Scientist: The binder covers the target's N-terminal loop, the strand that follows and the neighbouring helical surface. The target is an At1g61320/AtMIF1 LRR domain-containing protein from Nyssaceae.

Its sequence is: MPLRNVPRLSAVSFGGSYCEFLIQNFEQLSSYLSQLESLMLDFDYPNLVRYPNFPTLSNLRQLELKVYVHYGDSLFYCTSLIKASPLLYKFVLQLLWSENPLGRNRRIQKVKTHPYCCLKVVELIGFVGCATDIGLAKYLLKNASSLEKIIIKPLPRMDCMKLEKVTARERARQLRADLPPGAELVIL

The 66-residue minibinder starts as: MSKAQTFEKKKGDLSAKVIVEPDGSIKLTIWDSKSKDAELEIPLPDGYVIVIEKSGNKLTAKVEKA

Structure prediction before any mutation:
């Protein structure tokens, strides 16, 4: 059963409690991660207390994060991983909300602007349109000058959210005003 | 070979799934639910092996010739 080429690690998906350790110790592990074209991190009860300086992920084309979002959490740590990935083509964020995300207002963290010249596709799954996720979306739309598509999969209306007057889908439509030229907003 | 091959192995709370494509690319999925030190060795085609080792806080994944 011959392979066409010498086996090489091209994609890694991490899940469970180790994801927090990996993020906090990323420099120690970067030798095999720097060759990757695809990385997926599935955080199990994440509690990210700091954001390390990530070494350059020179070959990374796709990044997917699946995160539980607790009340008060910031999503702007994602920008550090995207910034570390100069050839990143696609970013996917899957949001799992622990409680009603439309409760208290969250302070939007100020993040230094960075041109994401290769980022072409952004997908936000479990979008609700609160300050947390809309803030990240607007930041990416402003800083990804070559963006071709942003895909929003709204969180379906649930019993805990049935009293809201505006749906997540309707809030996602607000992003149209922030689209860079030539980009498409897709709401699933 | 004409299609991807899948290999799986688990030791304690450390589990790994390896998909090897015909072009030689490897897709590795690791799930760890707070296991202590552990090592998984998964045979691959053409006499290769992937070794996944957790030692303290260090996790490594290395492809070797068996």
């Amino acid at each position: 059963m011959p392979l066409r080429n010498v086996p090489r690690l091209s994609a890694v998906s991490f899940g469970g409690s180790y994801c927090e350790f990996l993020i906090q110790n990323f420099e120690q592990l970067s030798s095999y991660l720097s060759q990757l074209e695809s990385l997926m991190l599935d955080f199990d009860y994440p509690n990210l207390v700091r954001y390390p300086n990530f070494p350059t992920l020179s070959n990374l084309r796709q990044l997917e994060l699946k995160v539980y979002v607790h009340y008060g959490d910031s999503l702007f740590y994602c920008t550090s991983l995207i910034k570390a990935s100069p050839l990143l083509y696609k970013f996917v964020l899957q949001l799992l909300w622990s409680e009603n995300p439309l409760g208290r207002n969250r302070r939007i963290q100020k993040v230094k602007t960075h041109p994401y010249c290769c980022l072409k596709v952004v997908e936000l799954i479990g979008f609700v349109g609160c300050a947390t996720d809309i803030g990240l979306a607007k930041y990416l739309l402003k800083n990804a000058s070559s963006l071709e598509k942003i895909i929003i999969k709204p969180l379906p209306r649930m019993d805990c959210m049935k009293l809201e007057k505006v749906t997540a889908r309707e809030r996602a439509r607000q992003l149209r005003a922030d689209l860079p030229p030539g980009a498409e907003l897709v709401i699933l | 070979m004409s299609k991807a091959q899948t290999f799986e192995k688990k030791k304690g709370d450390l589990s790994a799934k390896v998909i090897v494509e015909p072009d030689g690319s490897i897709k590795l999925t690791i799930w760890d639910s707070k296991s202590k030190d552990a090592e998984l060795e998964i045979p691959l085609p053409d006499g290769y092996v992937i070794v996944i080792e957790k030692s303290g806080n260090k996790l490594t994944a290395k492809v070797e010739k068996a």

How do they meet?

Colleague: The binder's third strand pairs with the target's through backbone hydrogen bonds, while its side chains cover target L9, F14 and Y18. Every structure here, and every gain, loss or neutral effect, is a computed estimate rather than a measurement. Each trial builds on, and is compared with, the best design so far, the incumbent.

Scientist: What do the binder swaps D32S and V63I do?

Colleague: They give a better predicted binder, which becomes the incumbent. At the end of the third strand, serine keeps the backbone bonds to target G15 and S17 and adds one to Y18. In the sixth strand, isoleucine reaches target P7 and R8, where valine only grazes P7. Either swap could be responsible.

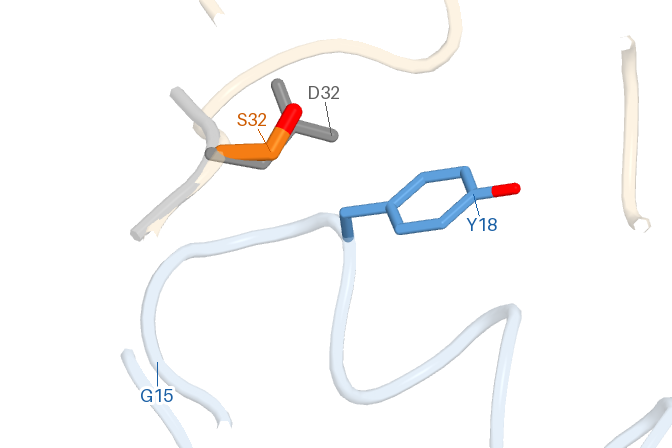
Binder swap D32S beside target G15 and Y18, with the old side chain gray, the new one orange and target residues blue. Each close-up shows one of several predicted models, with close polar atoms joined by dashes; some don't hold up in repeat predictions, and the text doesn't count them.

Scientist: What about T29L with D46N?

Colleague: That pair ranks lower and is dropped. Binder position 29 touches target S13 either way. The loop aspartate, however, rests on target P2 and hydrogen-bonds to the backbone of L3, while asparagine makes no lasting contact. A charged carboxylate may hold that backbone better than a neutral amide.

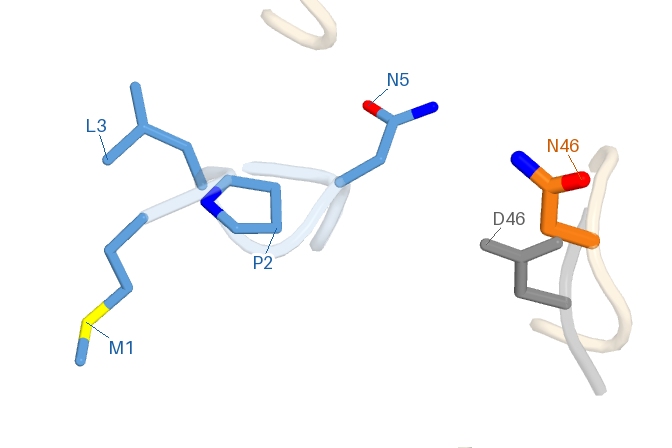
Binder swap D46N near target M1, P2, L3 and N5.

Scientist: How do I30V and A61V fare?

Colleague: They are predicted to strengthen binding, and both carry forward. The smaller side chain at binder position 30 still meets target F14, with strand pairing intact. At binder position 61, valine settles against target L9 and Y32, which alanine hardly reaches. Filling that hydrophobic space is a plausible reason, though neither swap is tested alone.

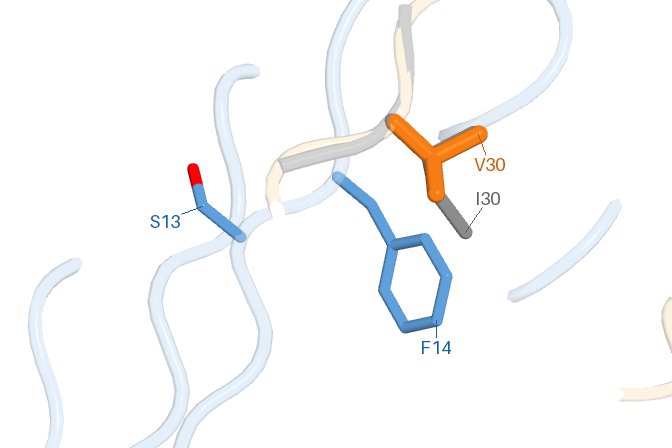
Binder swap I30V with target S13 and F14.

Scientist: And a trial of L28R and D46L?

Colleague: It ranks far lower, so the incumbent stays. The variant cannot be placed reliably on the target, leaving its contacts unknown. Binder L28 normally lies against target L9, where arginine would bring charge to a greasy patch, and leucine cannot supply binder D46's side-chain hydrogen bond.

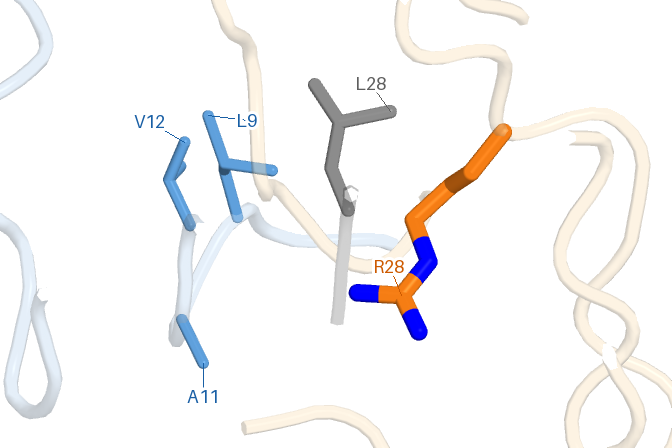
Binder swap L28R, laid onto the earlier design's pose, by target L9, A11 and V12.

Scientist: Suppose S32D restores the aspartate, alongside L59E.

Colleague: The pair is predicted to be harmless but no help, and is not kept. Binder L59 contacts target F14, Y18 and L22; glutamate instead hydrogen-bonds to target S17 and lies by Y18 and F21. The binder shifts, losing several backbone bonds while its D23 gains a salt bridge to target R8. Those changes may offset each other.

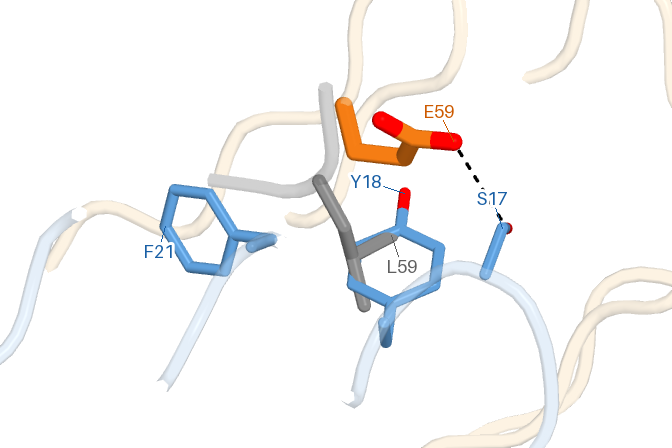
Binder swap L59E near target S17, Y18 and F21, with the old binder laid onto the new pose.

Scientist: What happens with S32Q and K58F?

Colleague: The design is predicted to bind more weakly and is set aside. Glutamine loses serine's backbone bond and packing with target Y18. Phenylalanine touches target Q28, but binder position 58 also gives up its hydrogen bond to target Y18. A looser hold on that tyrosine may be the cost.

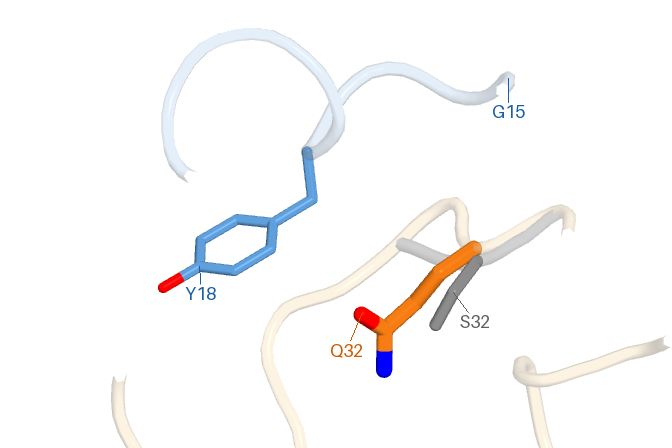
Binder swap S32Q next to target G15 and Y18.

Scientist: Where does D46I with V61L land?

Colleague: Far lower in the ranking, so neither stays. Isoleucine trades the aspartate's hold on target P2 and L3 for contact with N5 and P7. Leucine keeps target Y32 but loses L9. The binder moves and sheds backbone bonds along the target's N-terminal loop, perhaps through a lost anchor, excess bulk or both.

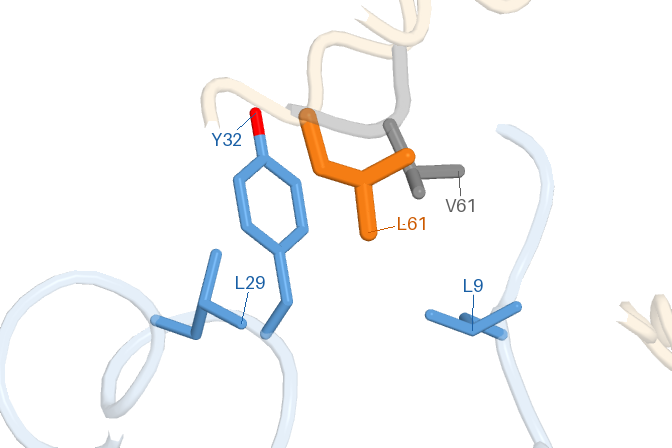
Binder swap V61L among target L9, L29 and Y32.

Scientist: How about P22F and S32A?

Colleague: Predicted binding is about the same, and the incumbent stands. Phenylalanine keeps the binder loop's backbone bond to target R4 and adds packing against M1 and R4, with no evident benefit. Alanine reproduces serine's contacts, suggesting that binder position 32 can do without a hydroxyl.

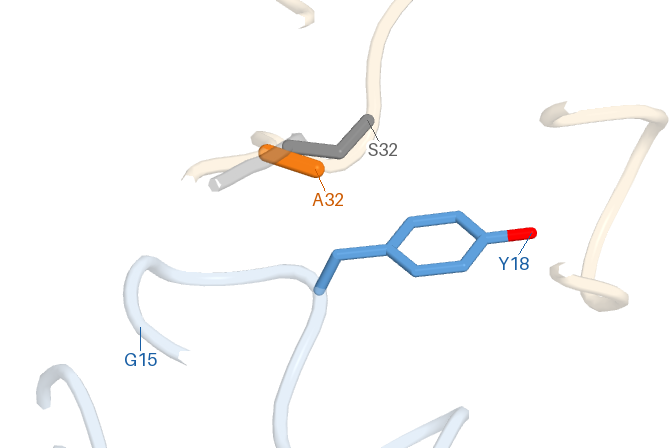
Binder swap S32A alongside target G15 and Y18.

Scientist: What comes of I26R with N57W?

Colleague: A far poorer predicted binder, with no dependable placement, and it is discarded. Binder I26 sits against target R8 and L9 while its backbone pairs with the target, so a long, charged replacement could disturb both roles. Tryptophan also replaces an asparagine that hydrogen-bonds to target N25, so the blame is uncertain.

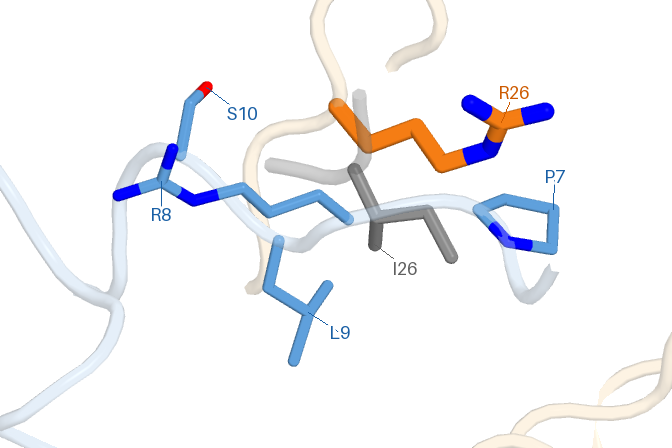
Binder swap I26R by target P7, R8, L9 and S10.

Scientist: And W31Y with N57F?

Colleague: Together they are predicted to be helpful, giving a new incumbent. Tyrosine keeps tryptophan's contact with target G15 but not G16. In the binder's loop, phenylalanine gives up the hydrogen bond to target N25, still lies against F21 and N25, and gains a backbone bond to Y18. An aromatic ring may suit target F21, though the credit belongs to the pair.

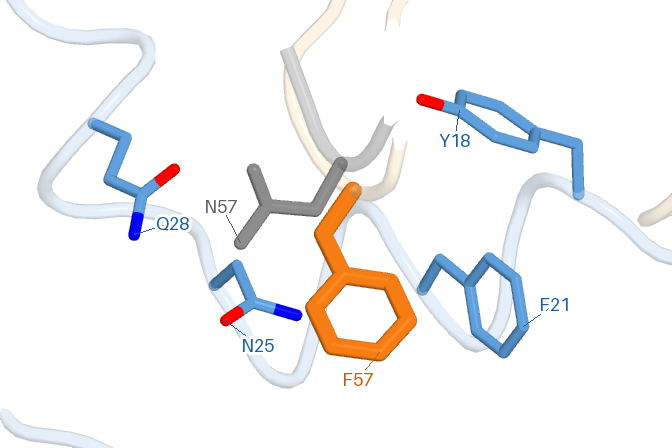
Binder swap N57F amid target Y18, F21, N25 and Q28.

Scientist: What is the effect of V30Q and L59K?

Colleague: They are predicted to weaken binding greatly and are rejected. Both positions still touch target F14, but lysine exchanges target L22 for L29 and loses the backbone bond to Y32. Polar groups are costly to remove from water, which may explain why this hydrophobic patch takes the pair poorly.

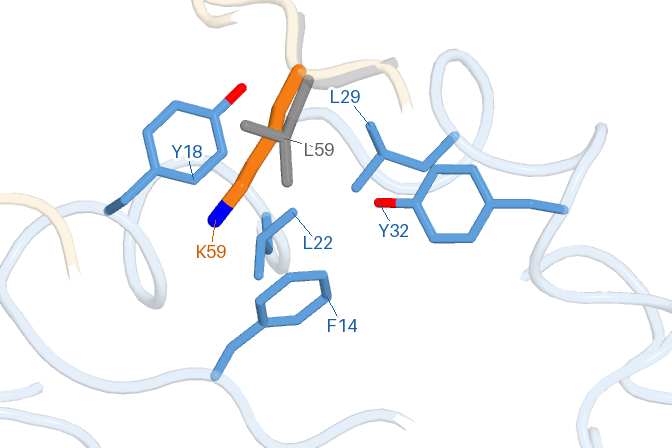
Binder swap L59K with target F14, Y18, L22, L29 and Y32.

Scientist: How does the trial of S25G and I26M go?

Colleague: It ranks far lower, leaving the incumbent in place. The contacts explain little: binder position 25 is marginal either way, and methionine keeps isoleucine's partners, although binder K34 loses its salt bridge to target E20. Glycine and unbranched methionine may make the strand less rigid.

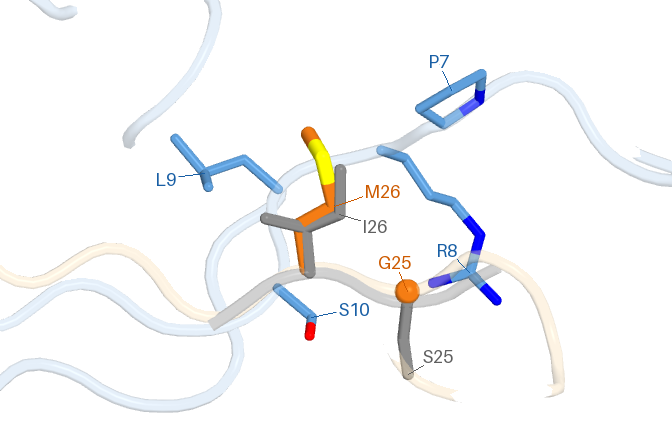
Binder swaps I26M and S25G beside target P7, R8, L9 and S10.

Scientist: What if I26S comes with Y48L?

Colleague: That design is predicted to bind far more weakly and is dropped. No trustworthy arrangement emerges. In the incumbent, binder I26 covers target P7, R8 and L9, and binder Y48 covers target V6 and P7. Shrinking both probably strips hydrophobic cover from the same loop.

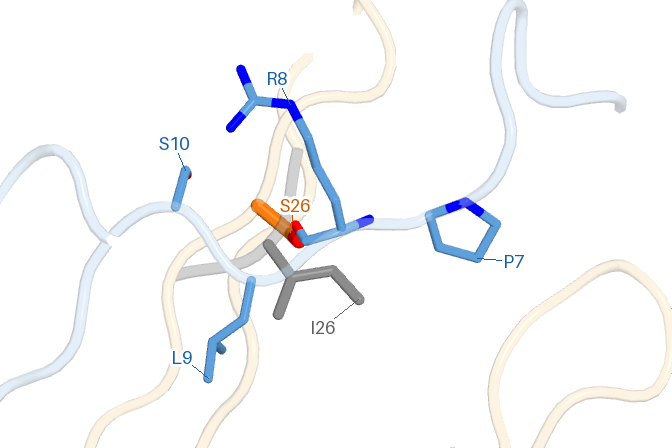
Binder swap I26S, laid onto the earlier design's pose, near target P7, R8, L9 and S10.

Scientist: What do T29E and K34A change?

Colleague: They are predicted to be harmful and are not adopted. Glutamate touches target S13 as threonine does. The binder's loop lysine lies along target S17, E20 and F21 and pairs its charge with E20, whereas alanine just brushes S17 and Y18. Losing that reach and charge is a likely cause.

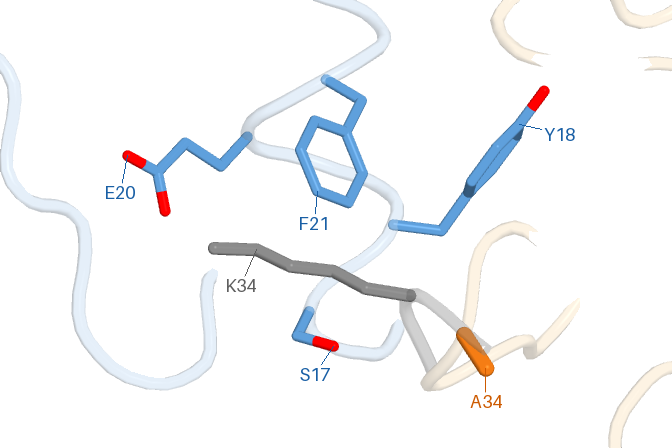
Binder swap K34A with target S17, Y18, E20 and F21.

Scientist: And V30A together with L59F?

Colleague: This is a much poorer predicted binder, so the incumbent holds. Alanine retains the strand pairing and contact with target F14. Phenylalanine meets target F14 and F21 but abandons leucine's contacts with Y18, L22 and Y32, and binder L28 comes off target L9. Shape seems to matter here as well as hydrophobicity.

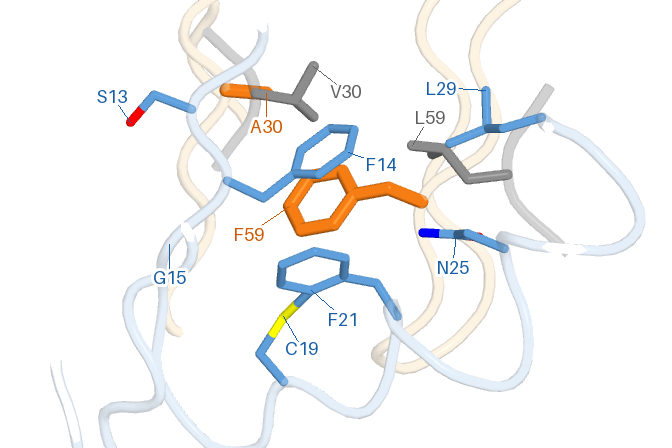
Binder swaps L59F and V30A among target residues including F14, F21, N25 and L29.

Scientist: How do Y48E and L59I compare with the incumbent?

Colleague: They rank far lower and are left behind. With no credible bound structure, only the old contacts offer clues. Glutamate removes the aromatic ring from target V6 and P7, and isoleucine, branching nearer the backbone, may fit target F14, Y18 and L22 less well than leucine.

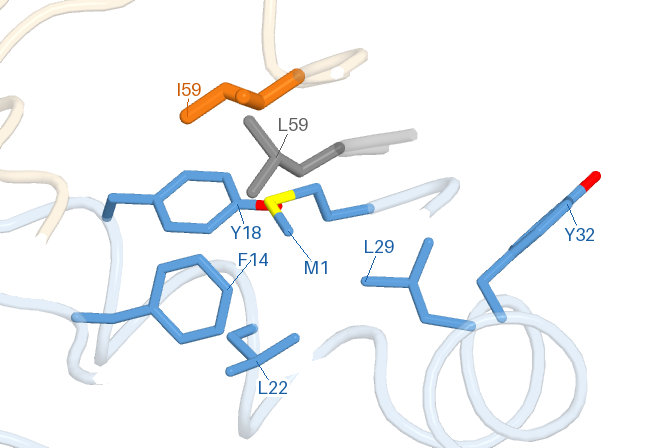
Binder swap L59I near target residues including F14, Y18, L22 and Y32.

Scientist: What about V30Y and I63H?

Colleague: They are predicted to weaken binding sharply, and neither is retained. Tyrosine keeps target F14 and adds Y18, but histidine leaves isoleucine's site on target P7, R8 and L9 and merely skims L3. Backbone bonds to target R4 and N5 also vanish. The added contact apparently cannot repay the loosened loop.

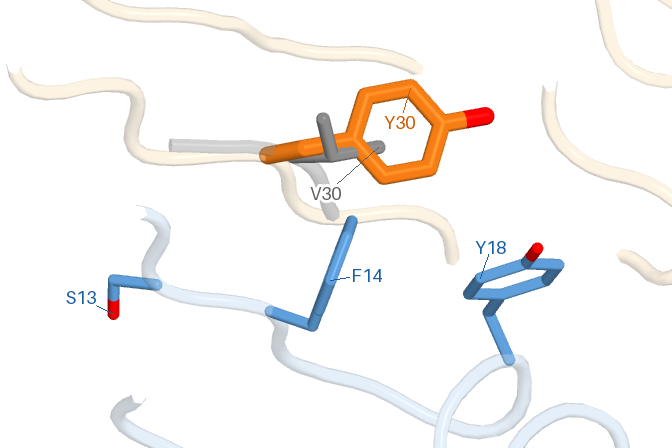
Binder swap V30Y beside target S13, F14 and Y18.

Scientist: Which design is best overall?

Colleague: The one carrying D32S, V63I, I30V, A61V, W31Y and N57F. It is a far better predicted binder than the start, with a confidently modelled interface.

Its sequence is: MSKAQTFEKKKGDLSAKVIVEPDGSIKLTVYSSKSKDAELEIPLPDGYVIVIEKSGFKLTVKIEKA

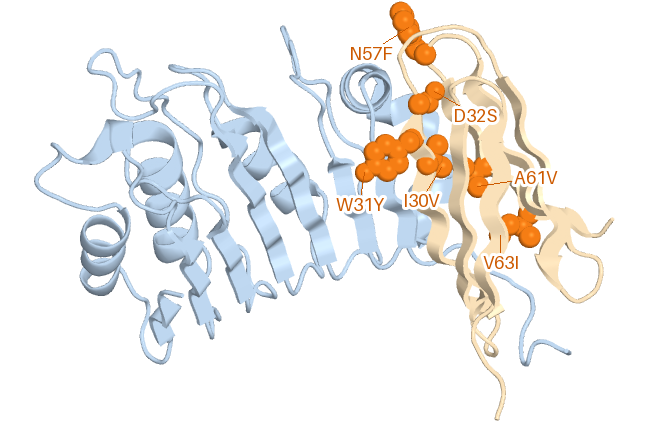
The whole final complex, with the target pale blue, the binder pale orange and side chains that differ from the start as orange spheres.

Scientist: So what does this target want from a binder?

Colleague: The predictions favor a paired strand along binder positions 26 to 32, with isoleucine at 26, leucine at 28, compact valine at 30 and a small residue such as serine or alanine at 32. Beside it, they favor aliphatic binder residues L59, V61 and I63 over the target's hydrophobic surface around P7, L9, F14 and Y18. At the edges, they favor binder D46 for the backbone of target L3, aromatic binder Y48 and F57 for target P7 and F21 respectively, and positive binder K34 for target E20.

Because the swaps come in pairs, these individual preferences are inferences. The predictions argue against replacing binder I26, D46 or Y48, trimming binder K34, or putting bulky rings or polar groups into the hydrophobic centre. Glutamate at binder position 59 is tolerated in one pairing, but with a shifted pose and no predicted gain.